The target is a STAS domain-containing protein from unclassified Candidatus Rokubacteria.

Target sequence: MPWTLEPGRDAVRLTLSEQVDVVEAADLHRVLTELVHDRRGVAIDMSACAAIDCTTLQLLLAFRHARASGGASTTVTVAPGPVADTLRRLGLQALIGARA

Starting binder sequence: SVSIEILLEILASIAFSSDPEEKKKAIEALEEAEKSFTDEDAIEYVKAVIALLKDSDFDSDDWVFLFELLSVLYERSQNQ

Predicted starting complex, target first:
């Protein structure tokens, strides 16, 4: 699994360790669907990812948007590098980091 | 032009909403966003995706094609 889920009492942590392909993205979508209405905060950690495929990044951002519409907190953490640069080029850097 | 935030809202509704009315409204919003494009390749792609969304239950691998659509629409909007 290119990602792991660590549910906790007050928060859920989703950690991506490598790139997610289309088959794995379908499984990830299923997991995210179960979390979209979860009242706990969700922390998405991509800091170990040197690269992320565009489809996976968009899936995670759409998930964050869906949770925000229900008032739920979602943070997205990325390391400096190509993923952060991609978000900056898209004008989406405000959606990640400590303020997210 | 179409903003990335509007496209993300459409994708979020289609991919994660359990309310069929919200999904229907999101598909209608995508149809409206298509009218902002003048590039024939982008229009053809968007129409194909809209037809797919209307013809099937959107809880399978078809949502992957929807996220590919966001990339195409964003790229085309930057050229507007």
């Amino acid at each position: 699994m290119p990602w792991t889920l660590e549910p906790g009492r007050d928060a859920v942590r989703l950690t991506l360790s490598e790139q997610v392909d289309v088959v794995e993205a379908a499984d990830l979508h299923r997991v995210l669907t179960e979390l979209v209405h979860d009242r706990r905060g969700v922390a998405i950690d991509m800091s170990a990812c040197a690269a992320i495929d565009c489809t996976t990044l968009q899936l995670l951002l759409a998930f964050r948007h869906a949770r925000a519409s229900g008032g739920a907190s979602t943070t997205v953490t990325v390391a400096p590098g190509p993923v952060a640069d991609t978000l900056r080029r898209l004008g989406l850097q405000a959606l990640i980091g400590a303020r997210a | 032009s179409v903003s990335i935030e509007i496209l993300l809202e459409i994708l979020a509704s289609i991919a994660f909403s359990s309310d069929p009315e919200e999904k229907k409204k999101a598909i209608e919003a995508l149809e409206e966003a298509e009218k902002s494009f003048t590039d024939e390749d982008a229009i053809e792609y968007v129409k194909a995706v809209i037809a797919l969304l209307k013809d099937s239950d959107f809880d399978s691998d078809d949502w992957v094609f929807l996220f590919e659509l966001l990339s195409v629409l964003y790229e085309r909007s930057q050229n507007q």

All structures and binding effects here are computed estimates that only experiments could confirm.

## Trial 1: Ala12 and the fourth helix

The binder takes methionine in place of Ala12, valine in place of Phe67, isoleucine in place of Leu70 and threonine in place of Ser71. Predicted binding goes down, so the starting design remains the template, the design on which the next mutations are made.

Ala12 lies against the target's Ala62, His65 and Ala66, where methionine may be too long. Valine probably cannot match Phe67's reach across the target's Thr55, Gln58, Leu59 and Ala62. The variant has no reliable modelled placement, so these explanations are inferences from the old contacts.

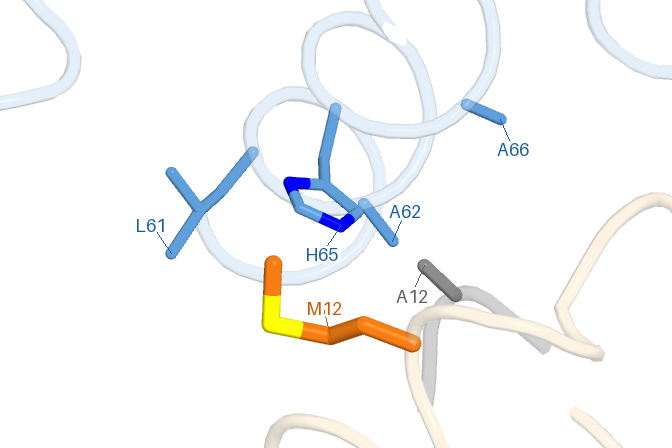
Methionine in place of Ala12 near target Leu61, Ala62, His65 and Ala66, with the old side chain gray, the new one orange and the target's residues blue. In every panel, a dashed line is a polar contact in that particular model; only those that persist from model to model count as bonds in the text.

## Trial 2: Phe67 and Ser71

Threonine in place of Phe67 with leucine in place of Ser71, versus the template: weaker in the prediction, and not kept.

Threonine removes the ring without anything obviously replacing it, while leucine adds bulk where serine only grazes the target's Cys54 and Gln58. With the new contacts unresolved, either could be responsible.

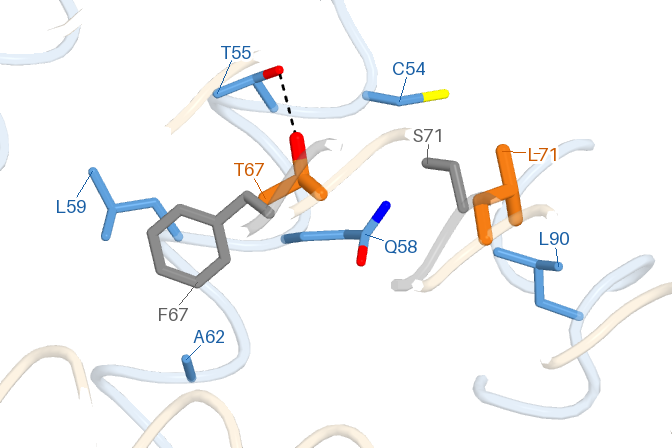
Threonine in place of Phe67 and leucine in place of Ser71, by target Cys54, Thr55, Gln58 and Leu59.

## Trial 3: Leu8 and Phe16

The variant with phenylalanine in place of Leu8 and isoleucine in place of Phe16 may well bind far less tightly than the template, according to the prediction, and is dropped.

Leu8 only brushes the target. Phe16, on the loop after the binder's first helix, fills a largely hydrophobic pocket formed by the target's His29, Leu32, Thr33, Val36, Leu59, Ala62, Phe63 and Ala66. Shorter, branched isoleucine probably fills it poorly, though the new ring at position 8 may also interfere.

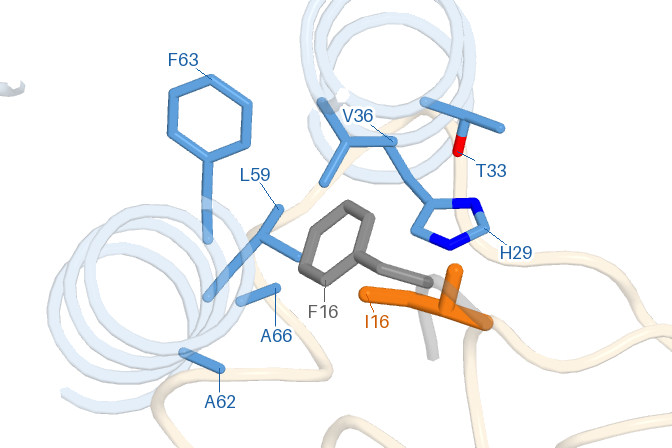
Isoleucine in place of Phe16, overlaid on the template's pose among target His29, Val36, Leu59 and Phe63.

## Trial 4: Leu8 and Ala15

With methionine in place of Leu8 and glycine in place of Ala15, predicted binding goes up. This variant becomes the template.

Flexible Met8 rests against the target's Gln58, which leucine hardly reached. Gly15 keeps the backbone hydrogen bond to target His29 and may let the loop settle more easily. Elsewhere, binder Ala12 trades target His65 for Leu61, binder Ser13 picks up His65, and binder Asp61 forms a salt bridge with target Arg30. The binder seems to reseat itself, and neither mutation can be credited separately.

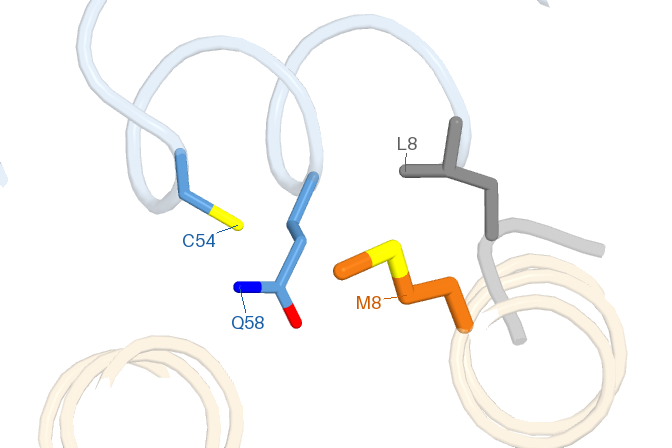
Methionine in place of Leu8 near target Cys54 and Gln58, with the old binder overlaid on the new pose.

## Trial 5: Ala12 and Ser13

Tyrosine in place of Ala12 with glutamine in place of Ser13, versus the template: much weaker predicted binding. The template stands.

These small first-helix residues lie against the target, Ala12 on Leu61 and Ala62, and Ser13 on His65. No dependable pose emerges, but larger side chains plausibly hold the helices apart, as methionine may have in trial 1.

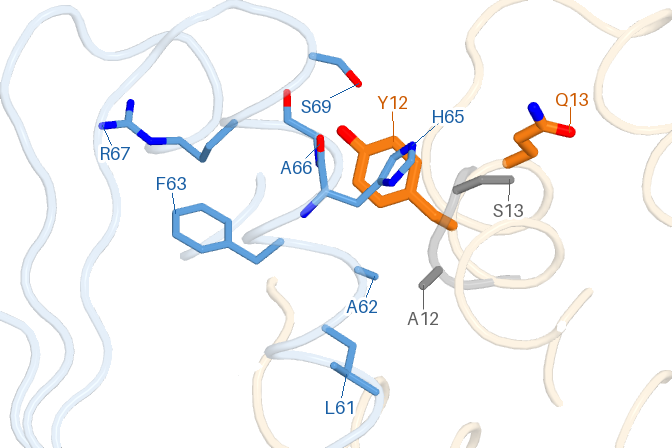
Tyrosine in place of Ala12 and glutamine in place of Ser13, overlaid on the template's pose near target Leu61, Ala62 and His65.

## Trial 6: Val64 and Phe67

The variant with threonine in place of Val64 and leucine in place of Phe67 is expected to bind far less tightly than the template and is set aside.

Val64 covers the target's Ala25 and Ala26. Threonine has a similar shape but brings a hydroxyl to that nonpolar patch. Leucine stays hydrophobic yet may not reproduce the ring's fit against target Gln58 and Leu59.

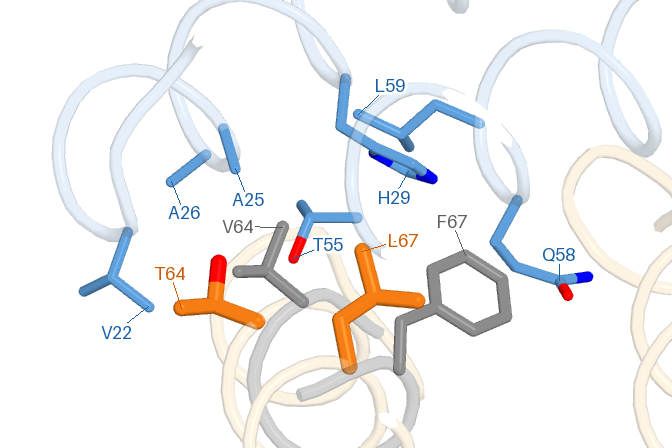
Leucine in place of Phe67 and threonine in place of Val64, by target Ala25, Ala26, Gln58 and Leu59.

## Trial 7: Glu5, Gly15, Glu68 and Tyr74

The binder receives proline in place of Glu5, phenylalanine in place of Gly15, lysine in place of Glu68 and glutamine in place of Tyr74. Computed binding falls sharply, and none is kept.

Proline can disrupt the first helix, and phenylalanine may crowd the loop that bonds to target His29. Lysine cannot accept a hydrogen bond from target Thr55 as Glu68 can, and glutamine removes the ring resting on target Leu90. These possible costs cannot be separated.

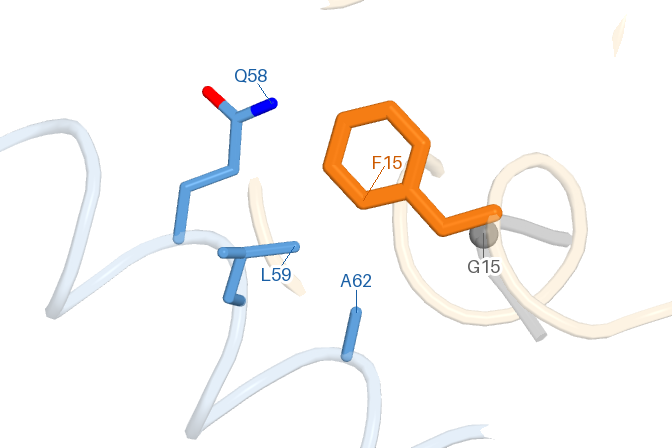
Phenylalanine in place of Gly15, near target Gln58, Leu59 and Ala62.

## Trial 8: Ser60 and Asp61

Tyrosine in place of Ser60 with valine in place of Asp61, versus the template: far weaker in the model, and discarded.

Ser60 fits against the target's His29 and Arg30 and hydrogen-bonds to the histidine, a spot where tyrosine may be too large. Uncharged valine cannot continue Asp61's salt bridge with Arg30.

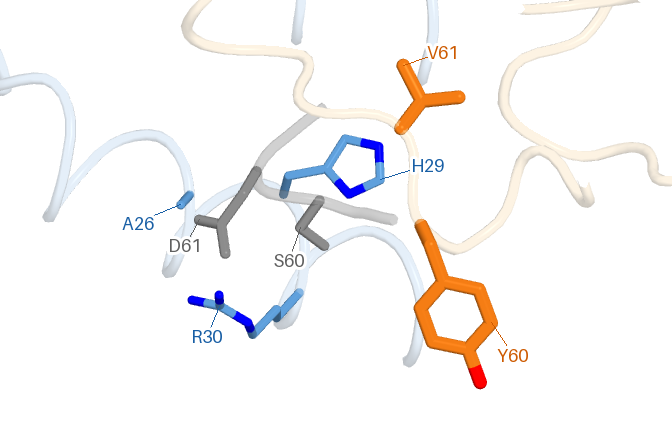
Tyrosine in place of Ser60 and valine in place of Asp61, overlaid on the template's pose near target Ala26, His29 and Arg30.

## Trial 9: Gly15 and the acidic residues

This variant has alanine in place of Gly15, aspartate in place of Glu22, glutamate in place of Asp61 and aspartate in place of Glu68. It is predicted to bind much less tightly than the template, which stays.

Every charge is preserved, but reach changes: Asp68 may fall short of target Thr55. Alanine restores the starting residue at position 15, and Glu22 only skims target Ser69. The contacts do not clearly explain so large a loss.

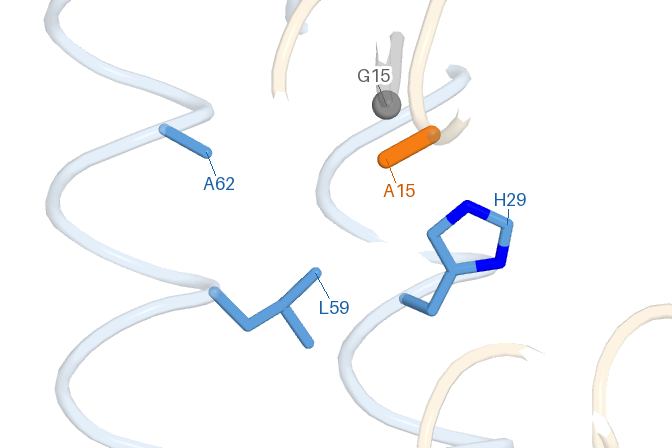
Alanine in place of Gly15, near target His29, Leu59 and Ala62.

## Trial 10: Gly15, Trp63, Glu68 and Ser71

Isoleucine goes in place of Gly15, threonine in place of Trp63, tyrosine in place of Glu68 and leucine in place of Ser71. Predicted binding drops steeply, leaving the template unchanged.

Threonine gives up the ring lying on target His29. In this template Glu68 hydrogen-bonds to target Thr55, and Ser71 to Thr55 and Gln58. Bulkier replacements may crowd that area, as isoleucine may crowd the loop.

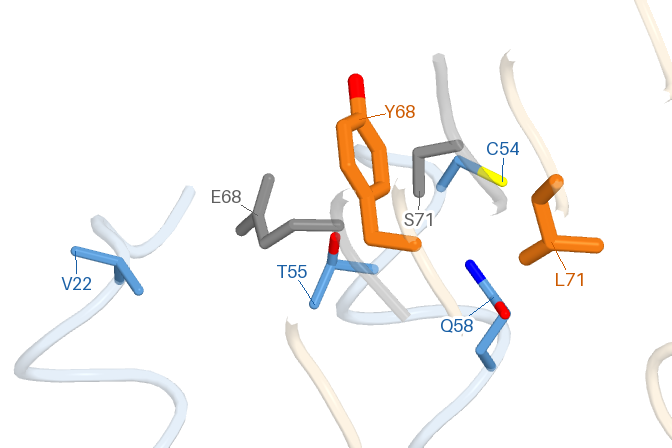
Tyrosine in place of Glu68 and leucine in place of Ser71, overlaid on the template's pose near target Val22, Cys54, Thr55 and Gln58.

## Trial 11: Val64 and Phe67

Alanine in place of Val64 with isoleucine in place of Phe67, versus the template: much weaker by prediction, and not retained.

Both mutations shrink hydrophobic side chains, plausibly loosening the fourth helix's fit over target Ala25 and Ala26 and over Gln58 and Leu59. The model offers no settled arrangement in which to check this.

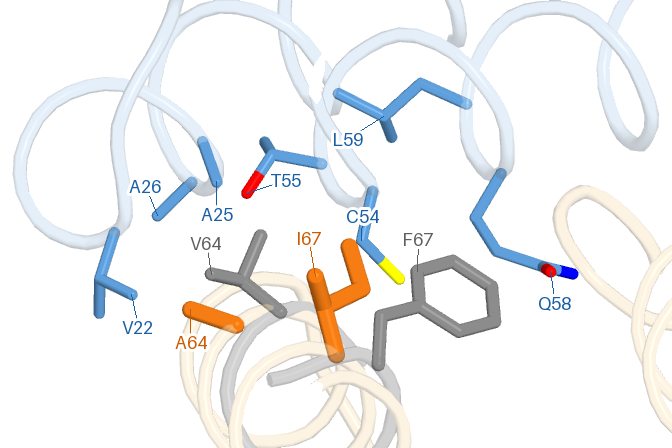
Isoleucine in place of Phe67 and alanine in place of Val64, by target Ala25, Ala26, Gln58 and Leu59.

## Trial 12: Phe16, Glu22, Phe67 and Leu70

The variant carries proline in place of Phe16, methionine in place of Glu22, histidine in place of Phe67 and tyrosine in place of Leu70. It is expected to bind far less tightly than the template and is dropped.

Proline would leave much of the Phe16 pocket empty and constrain the loop. Histidine and tyrosine also change shape and polarity beside target Gln58, so the loop need not be the only cause.

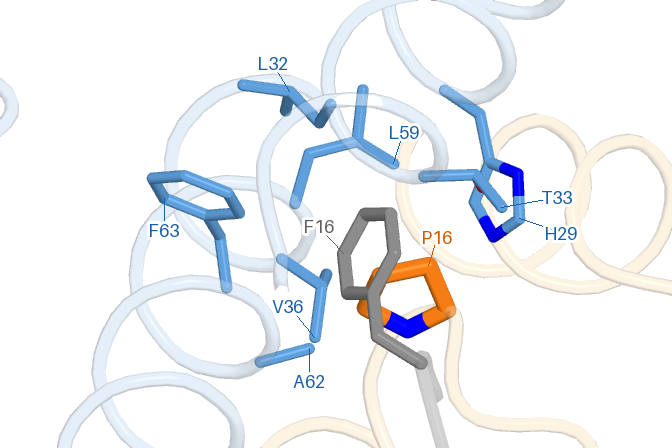
Proline in place of Phe16, overlaid on the template's pose among target His29, Leu32, Val36 and Phe63.

## Trial 13: Phe16 and Ser60

With glutamine in place of Phe16 and arginine in place of Ser60, modelled binding declines greatly. The template is retained.

Glutamine offers a polar amide to the pocket lined by target Leu32, Val36 and Phe63. Arginine brings bulk and positive charge next to target Arg30. Both look like chemical mismatches.

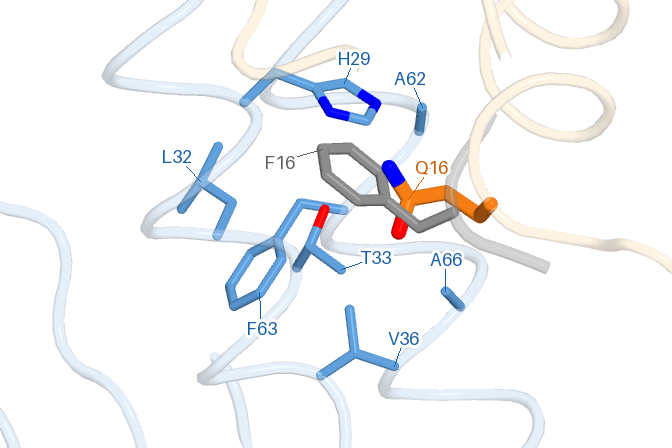
Glutamine in place of Phe16, overlaid on the template's pose among target His29, Leu32, Val36 and Phe63.

## Trial 14: Asp61, Trp63, Phe67 and Tyr74

Glutamate in place of Asp61, tyrosine in place of Trp63, alanine in place of Phe67 and leucine in place of Tyr74, versus the template: stronger predicted binding. All are carried into the new template.

Trp63 leaned only on target His29, whereas Tyr63 also reaches Gln58, Leu59 and Ala62. Ala67 sits against target Thr55 and Gln58. Tyrosine appears to take over space that Phe67 vacates, compensation the earlier replacements at position 67 may have lacked. Glu61 keeps the Arg30 salt bridge and adds contact with target Ala26.

Around target Gln58, binder Met8 swaps packing for a backbone hydrogen bond, Leu11 gains contact and Leu70 loses it. Phe16 lets go of target Leu59, and Leu74 does not steadily hold target Leu90. The gain belongs to the combination.

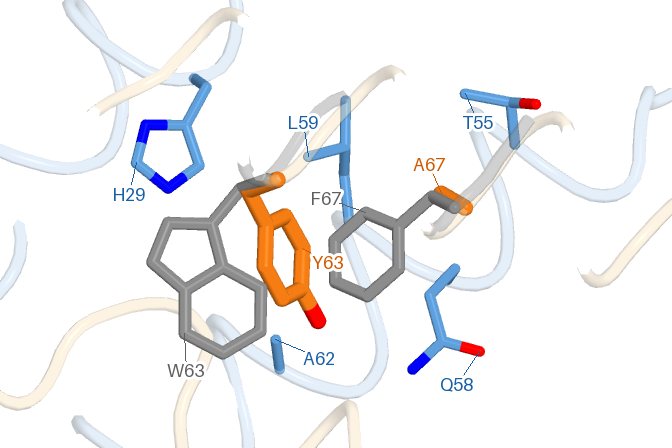
Tyrosine in place of Trp63 and alanine in place of Phe67, by target His29, Thr55, Gln58, Leu59 and Ala62.

## Trial 15: Ser3 and Ser71

The variant with threonine in place of Ser3 and glycine in place of Ser71 may well bind more tightly, the model suggests, and becomes the template.

Neither residue at position 3 touches the target consistently. Ser71, by now simply resting on target Cys54, gives way to a glycine that scarcely meets it, while binder Met8 gains target Leu57. Removing the side chain may allow closer seating, but the contacts leave the gain largely unexplained.

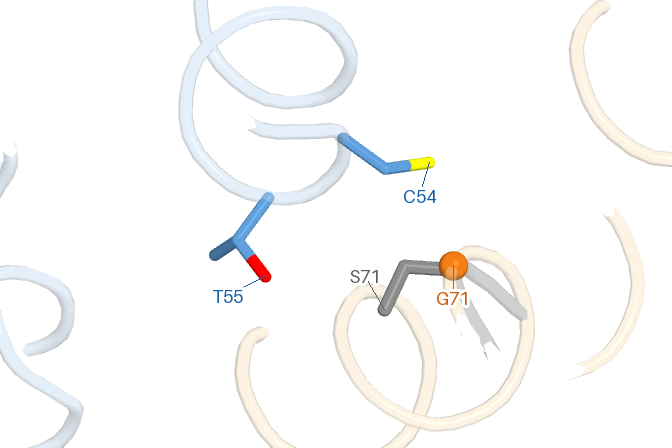
Glycine in place of Ser71, beside target Cys54 and Thr55.

## Trial 16: Ala12, Phe16, Val64 and Ala67

The binder takes glycine in place of Ala12, leucine in place of Phe16, leucine in place of Val64 and glycine in place of Ala67. Predicted binding goes far down, and the template stays.

The glycines remove methyl groups that touch the target, and may loosen their helices. Leucine lacks Phe16's broad, flat face, and at position 64 may overfill the site on target Val22, Ala25 and Ala26.

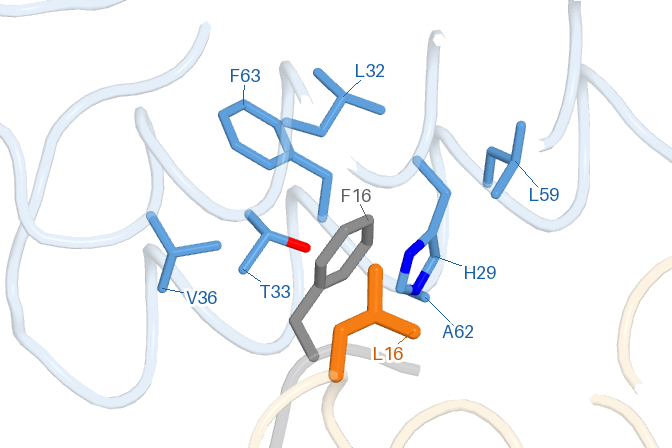
Leucine in place of Phe16, overlaid on the template's pose among target His29, Leu32, Val36 and Phe63.

## What the target wants

The best design comes from trial 15 and combines the mutations of trials 4, 14 and 15. It is predicted to bind far better than the starting design, with a well-defined modelled interface.

Final binder sequence: SVTIEILMEILASIGFSSDPEEKKKAIEALEEAEKSFTDEDAIEYVKAVIALLKDSDFDSEDYVFLAELLGVLLERSQNQ

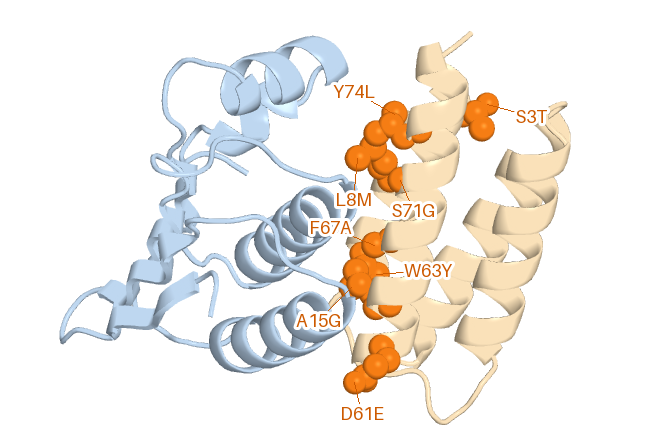
The final complex, with the target pale blue, the binder pale orange and side chains that differ from the start as orange spheres.

The predictions favor phenylalanine at binder position 16, in the pocket around target Leu32, Val36 and Phe63. Every variant replacing it fares much worse, though each carries other mutations. They also favor small residues at binder positions 12, 13 and 15, and flexible Met8 beside target Leu57 and Gln58.

On the binder's fourth helix, they favor Tyr63 paired with Ala67, the tyrosine spanning target His29 to Ala62 and hydrogen-bonding to Gln58. Compact, nonpolar Val64 covers target Val22, Ala25 and Ala26. The preferred polar partners are Ser60 for target His29, an acid at position 61 for Arg30, and Glu68 for Thr55. In the final model, binder Leu70, Leu74 and Gln78 extend the interface to target Cys54, Leu90 and Arg89, respectively.

The predictions argue against bulk at binder positions 12, 15, 60 and 71, positive charge beside target Arg30, and shrinking Phe67 without another side chain to fill its space.